The target is a KTSC domain-containing protein from Acinetobacter.

Target sequence: MKVRVLKNTSYDIYDHVVKQHALIVGKEYEVLEISDSTFRLLNERKEPTLFEKNLFEITDPAISKNWIKQEYKDGEYYITPPEFLTHRYFFEEYFDGNPDIVQQFNNYLKSIQ

Starting minibinder sequence: MTEEEELRSKEAKSRKRLQFIRQDIKKYSLIKEAATEENREEVQELLEKVVKEKKAELDEIVEMYPGHEKIKEKAVKLLDKLLEN

Structure prediction before any mutation:
């Protein structure tokens, strides 16, 4: 799945200093995980970051057949590559620098190139 | 709705909130690193406010799903690091 950034409506004066992890309006990004309210994608610092869906338009709706849908009450859901389900706190461990999780994530990125 | 379904939903919802808190900590770490002599006091006041607010939200997250206690403790350490000189 690919999405294009439509807007950056939450401009903070301090966000100007950290623009490199912000998204670029009009740019397409590959979606790494889908929820009912969010997309995960690589930001401009190449970090797998959650963003609210309302910032984007979908430009390619294709979803890999092997992604796993997990449904919850009240319409909550995730659609996730199985590679990110090897740990309950996969992305928390990634950002903490767990070398096994970082390697698993980087291997996944290589596999979809 | 069953008790098991309710617990699974609480875990998922609270984990998403935790992930946004972790992303905010990273954002404020970058803001702290970019602080200048002119805005250092303003940035410190912002960081103190954010740390207090995020700690309160982490308490709510663990109240919703106590199984997040260890991951909350990690986030609290990161928040405390934002206030270090």
């Amino acid at each position: 799945m690919k999405v294009r950034v439509l807007k950056n409506t939450s401009y903070d004066i301090y966000d100007h200093v950290v623009k490199q992890h912000a998204l670029i309006v009009g740019k397409e990004y590959e979606v790494l995980e889908i929820s009912d309210s969010t997309f995960r994608l690589l930001n401009e610092r190449k970090e797998p970051t959650l963003f609210e869906k309302n910032l984007f338009e979908i430009t390619d709706p294709a979803i890999s057949k092997n992604w796993i849908k997990q449904e919850y009450k009240d319409g909550e859901y995730y659609i996730t590559p199985p590679e990110f389900l090897t740990h309950r706190y996969f992305f928390e461990e990634y950002f903490d620098g767990n070398p096994d999780i970082v390697q698993q994530f980087n291997n996944y990125l290589k596999s979809i190139q | 709705m069953t008790e098991e379904e309710e617990l699974r939903s609480k875990e998922a919802k609270s984990r998403k909130r935790l992930q946004f808190i972790r992303q905010d900590i990273k954002k404020y770490s970058l803001i702290k690193e970019a602080a200048t002599e002119e805005n250092r006091e303003e940035v410190q006041e912002l960081l103190e406010k954010v740390v207090k607010e995020k700690k309160a939200e982490l308490d709510e997250i663990v109240e919703m799903y106590p199984g997040h206690e260890k991951i909350k403790e990690k986030a609290v350490k990161l928040l405390d690091k934002l206030l270090e000189n």

All structures and effects on binding here are a prediction model's estimates, presumably reasonable but not measured.

The first variant carries the swap Q23M and ranks lower than the starting design. Gln23, on binder helix 1, rests against the target's Thr49 and Leu50 and hydrogen-bonds to the backbone of that leucine. Methionine keeps both neighbors but loses the bond, which probably explains the drop. Gln23 stays.

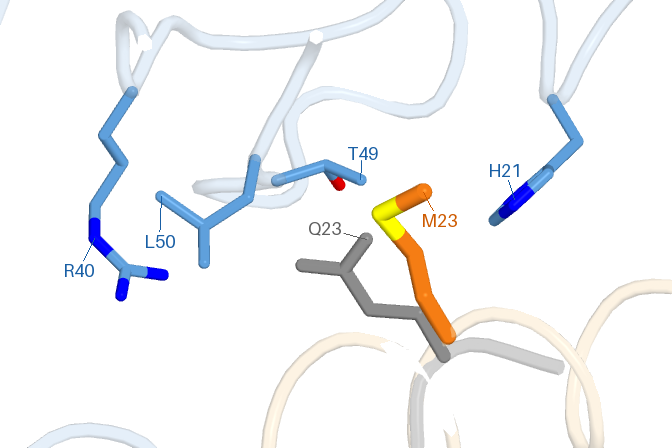
Q23M beside target Thr49 and Leu50, with the old side chain in gray, the new one in orange and target residues in blue. Throughout, dashed lines are the polar contacts of just the one model drawn; the text follows the consensus of the predictions, so the two can differ.

Together, I61V and A75Y are computed to be favorable, and this variant becomes the best design so far. Binder position 61, on helix 2, has no lasting contact with the target before or after. On helix 3, Tyr75 just reaches the target's Glu92 and Asp96, which alanine did not. The binder's Arg22 also gains packing and a backbone hydrogen bond with target Phe95. The benefit may be indirect, and neither swap can be credited alone.

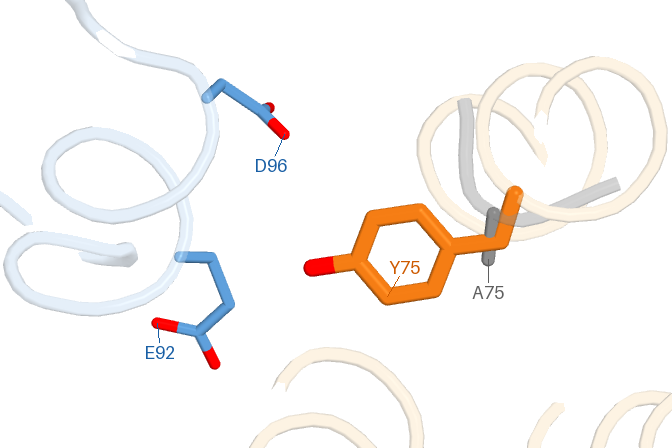
A75Y with target Glu92 and Asp96.

With Q19Y and I31F added, the design ranks far lower, so both are dropped. The binder's Gln19 hydrogen-bonds to target Arg40 and Glu92. Tyrosine still lies against the target's Leu50 and Glu92 but makes neither bond. At binder position 31, phenylalanine touches target Tyr14 and Val18 just as isoleucine did. The lost bonds are the likelier cause, though the swaps are not tested separately.

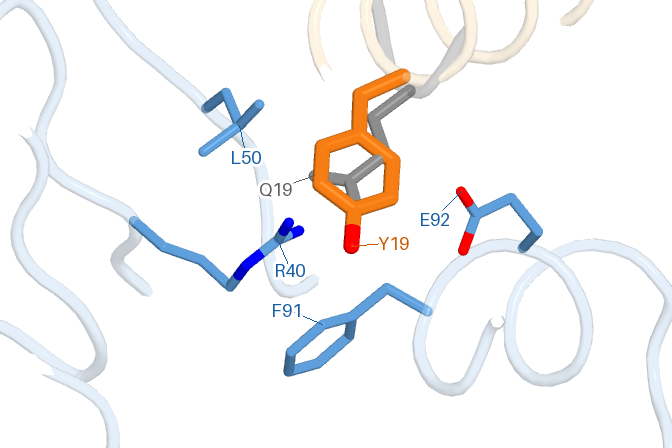
Q19Y among target Arg40, Leu50, Phe91 and Glu92.

R8K leaves the ranking about where it was and is not kept. The binder's Arg8 leans on target Tyr72 and donates a hydrogen bond to the backbone of target Glu71. Lysine retains only the contact with Tyr72, suggesting that this bond adds little.

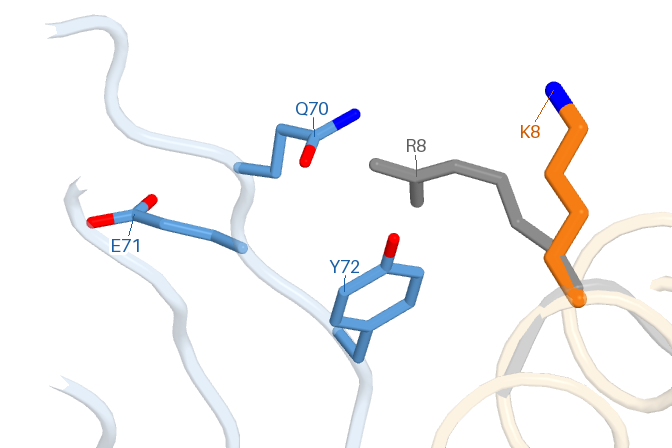
R8K beside target Gln70, Glu71 and Tyr72.

A variant combining Q23V and L30M is computed to be strongly unfavorable and is discarded. Met30 meets the target's His21 and Arg45, as leucine did. Val23 stays against target Thr49 and Phe95 but loses both packing and the hydrogen bond with Leu50. Valine is short, nonpolar and poorly suited to helices. Alongside Q23M, this suggests that the glutamine's amide matters, although L30M may share in the loss.

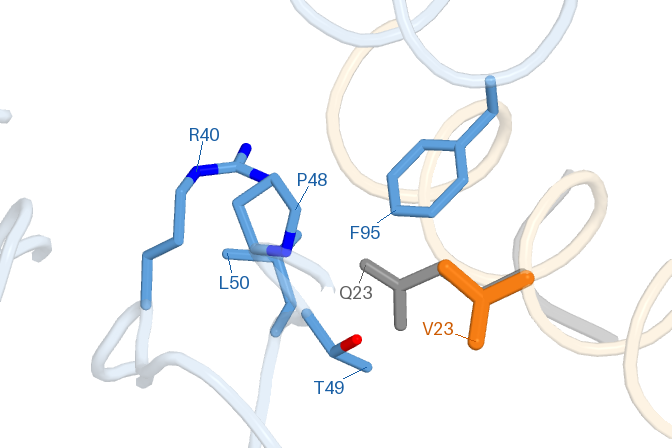
Q23V with target Thr49, Leu50 and Phe95.

Pairing S9L with Y75R makes no appreciable difference to the ranking, and the best design so far stands. Leu9 gives up the serine's hydrogen bond to the backbone of target Lys73 and sits against Tyr72 and Asp74. Arg75 forms salt bridges with the target's Glu92 and Asp96, which tyrosine only grazed, while the binder's Gln19 loses its bond to Glu92. The gains and losses may cancel: new salt bridges do not guarantee a better design.

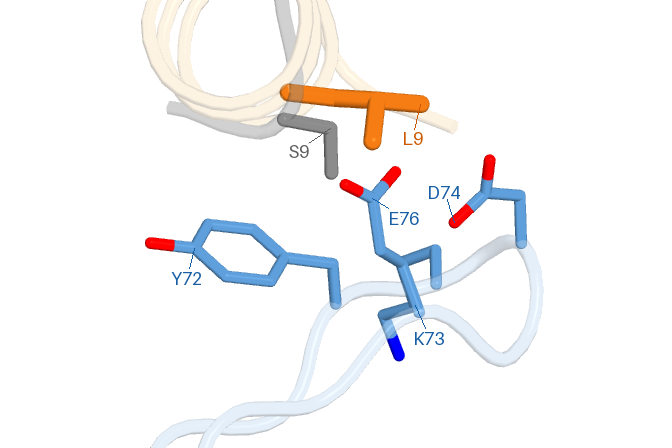
S9L near target Tyr72, Lys73, Asp74 and Glu76.

The variant with Y28F and I71T ranks lower and is set aside. The binder's Tyr28 touches and hydrogen-bonds to target Asp12, whereas phenylalanine, lacking the hydroxyl, makes no regular contact. On binder helix 3, Ile71 fits against the target's Tyr89 and Glu92, and the smaller threonine loses both. Either loss could account for the result.

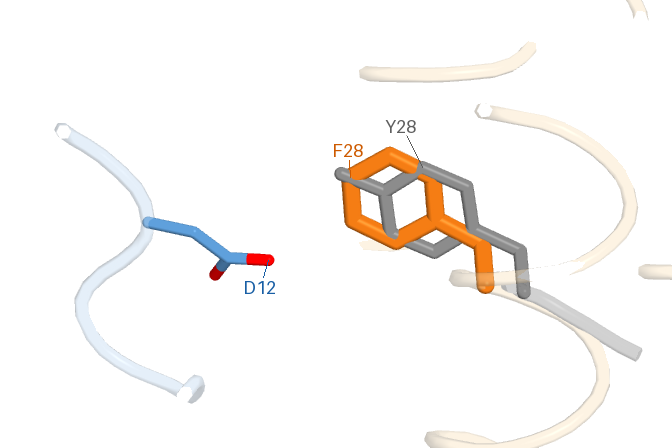
Y28F with target Asp12.

K27T with K74Y ranks about level with the best design so far, and neither is adopted. Thr27 loses the lysine's salt bridge to target Asp12 and its contact with Val18. Tyr74 replaces salt bridges to the target's Glu93 and Asp96 with packing and a hydrogen bond to Asp96. These bridges appear dispensable, unless the new contacts make up for them.

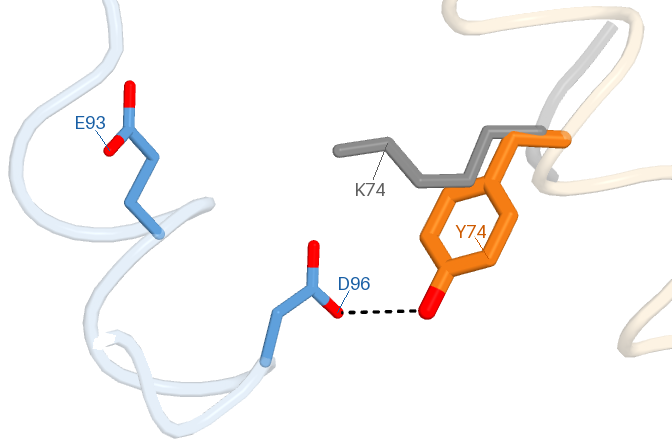
K74Y beside target Glu93 and Asp96.

On its own, I71M ranks higher and joins I61V and A75Y in the best design so far. Methionine has the same target partners as isoleucine, Tyr89 and Glu92, so the contacts do not readily explain the gain. Its longer, more flexible side chain may fit this surface more comfortably, and it generally suits a helix better.

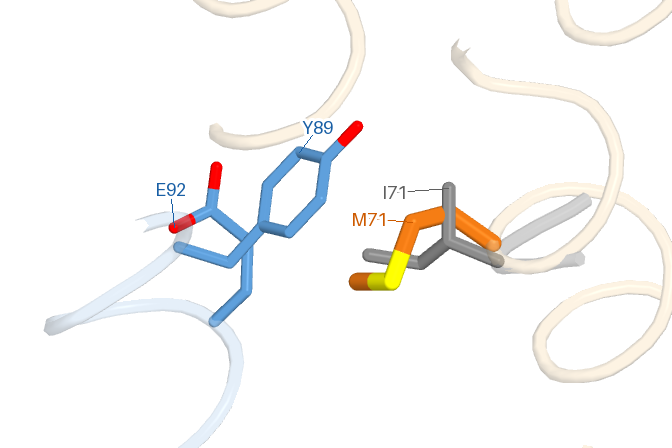
I71M with target Tyr89 and Glu92.

L18A is computed to be roughly neutral and is not carried into the next variant. Leu18, on binder helix 1, only brushes target Tyr89, and alanine has no persistent contact. The binder's Glu11 gains a hydrogen bond to that tyrosine while a few contacts elsewhere lapse. The leucine seems to contribute little to the interface.

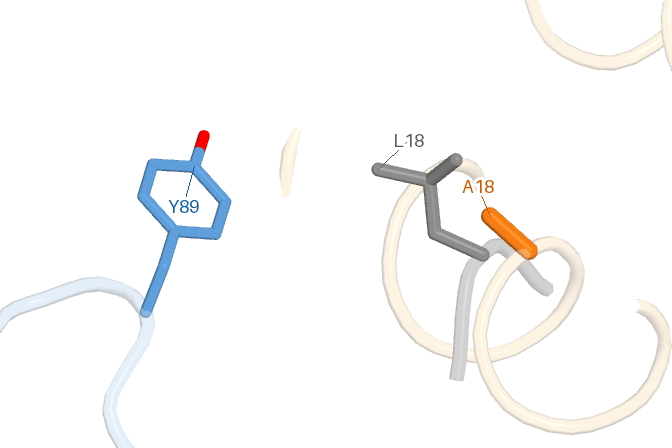
L18A near target Tyr89.

Combining A34E and M71A gives a variant that ranks lower, so both swaps are left out. Glu34 makes fuller contact with target Val17 than alanine did, but Ala71 no longer reaches the target's Tyr89 or Glu92. Both variants that shrink binder residue 71 rank lower, which suggests a need for bulk there, though each includes a second swap.

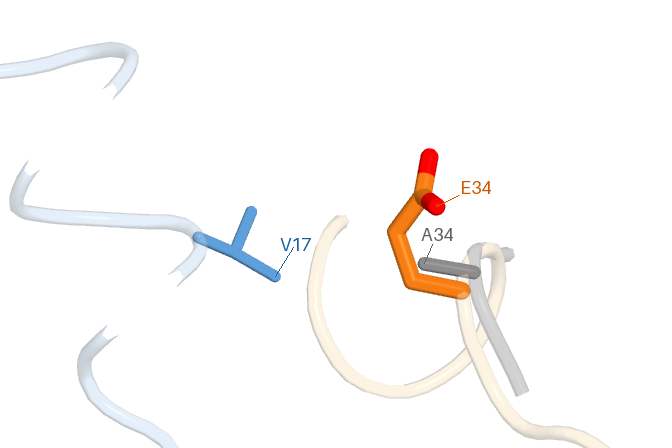
A34E beside target Val17.

K16I and Y28T together are computed to be unfavorable and are not retained. The binder's Lys16 hydrogen-bonds to target Ser35 and Ser37, pairs with the charge of Asp36 and lies along Tyr78. Isoleucine preserves only the contact with Tyr78. Thr28, meanwhile, loses the tyrosine's hold on target Asp12. Both swaps remove polar interactions, and their shares of the loss cannot be separated.

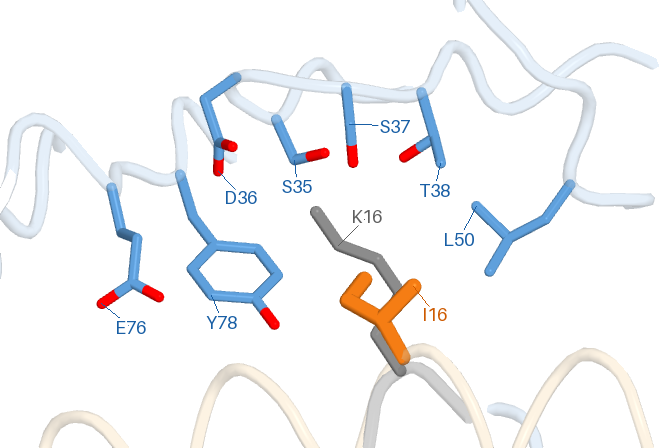
K16I among target Ser35, Asp36, Ser37 and Tyr78.

L18A, now paired with L78M, ranks higher, and both swaps enter the best design so far. The binder's Leu18 skimmed target Tyr89 and its Leu78 skimmed target Asp96, while neither replacement touches the target consistently. Elsewhere, binder Lys16 gains a salt bridge to target Glu76, and binder Arg22 a hydrogen bond to the backbone of target Glu92. Since L18A alone was neutral in the same design, L78M appears to make the difference, by itself or in concert with Ala18. It may act by adjusting how the binder's helices settle.

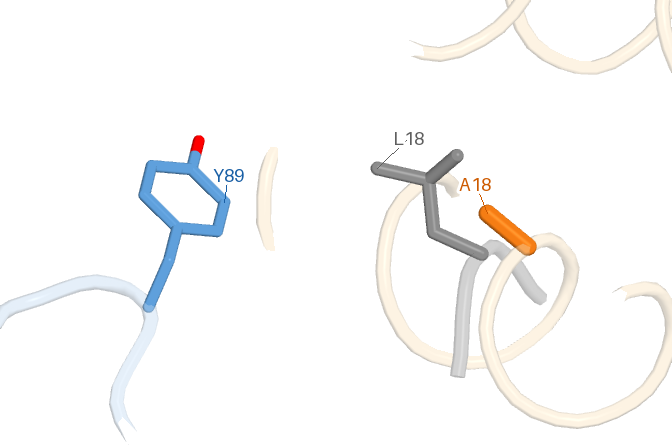
L18A with target Tyr89.

Adding F20H and R22L makes the design rank lower, and neither is kept. The binder's Phe20 covers target Thr38 and Leu50, but the smaller, more polar histidine contacts only Leu50. Leu22 remains against target Phe95 but cannot reproduce the arginine's salt bridge to Asp96 or its hydrogen bonds to the backbones of Glu92 and Phe95. Binder Gln19 also loses its bond to target Arg40. Both swaps plausibly contribute.

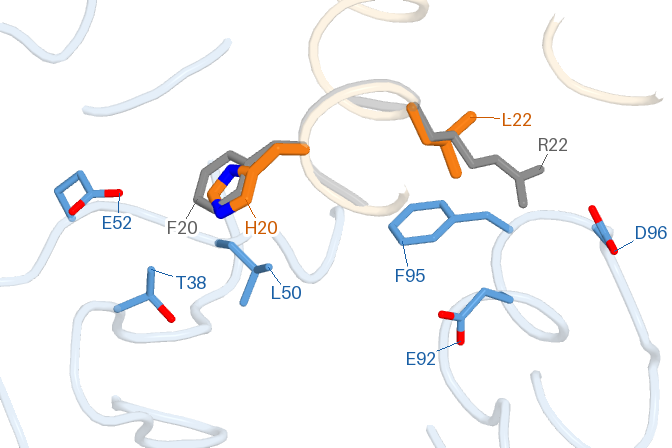
R22L and F20H with target Thr38, Leu50, Glu92, Phe95 and Asp96.

The variant bearing R8K and K49S ranks about the same, leaving the best design so far in place. Lys8 again keeps the contact with target Tyr72 and loses the bond to the backbone of Glu71. Binder position 49, on helix 2, does not regularly meet the target as either lysine or serine, which fits the lack of change.

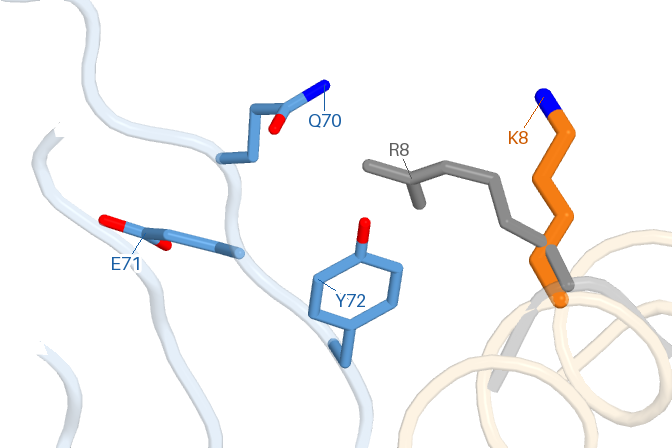
R8K near target Gln70, Glu71 and Tyr72.

K16E is computed to be unfavorable, so the binder keeps Lys16. Glutamate still hydrogen-bonds to the target's Ser35 and Ser37 and adds a bond to Tyr78, but the salt bridges to Asp36 and Glu76 disappear. A negative charge now sits near these two acidic residues, and hydrogen bonds apparently cannot compensate.

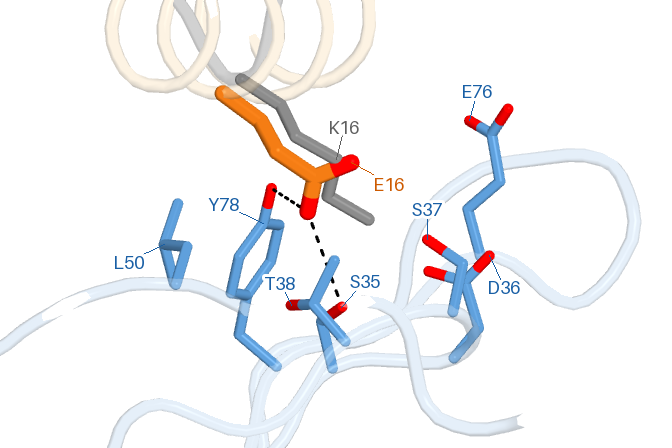
K16E among target Ser35, Asp36, Ser37, Glu76 and Tyr78.

The best design overall carries L18A, I61V, I71M, A75Y and L78M. It ranks far higher than the start, and its interface is predicted with confidence.

Final sequence: MTEEEELRSKEAKSRKRAQFIRQDIKKYSLIKEAATEENREEVQELLEKVVKEKKAELDEVVEMYPGHEKMKEKYVKMLDKLLEN

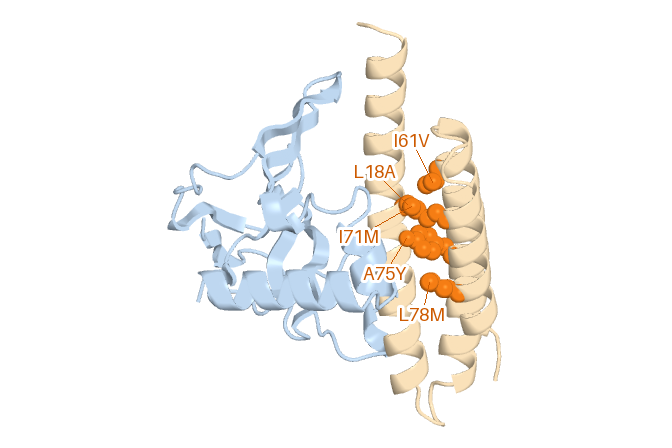
The final complex, with the target in pale blue, the binder in pale orange and side chains that differ from the start as orange spheres.

Against this target, the predictions favor a binder whose first helix carries most of the interface through well-matched polar side chains. They favor a positive lysine at binder position 16, facing target Asp36 and Glu76, and glutamines at 19 and 23, the first bonding to target Arg40 and Glu92 and the second to the backbone of target Leu50. They also support keeping the binder's aromatic Phe20 over target Thr38 and Leu50, its Arg22 at target Phe95 and Asp96, and its Tyr28 at target Asp12. Single swaps support positions 16 and 23, while the case for the others rests on paired swaps.

On binder helix 3, the predictions favor a sizable nonpolar residue at 71 against target Tyr89, with methionine the best of those tried. Tyr75 with Val61, and Met78 with Ala18, are favored as pairs despite little direct contact. The changes to avoid are removing or reversing the charge at binder position 16, trading the bonding groups at 19, 22, 23 or 28 for side chains that cannot make those bonds, and shrinking residue 71. Binder positions 8, 27, 49 and 74 appear more tolerant, at least of the swaps tried.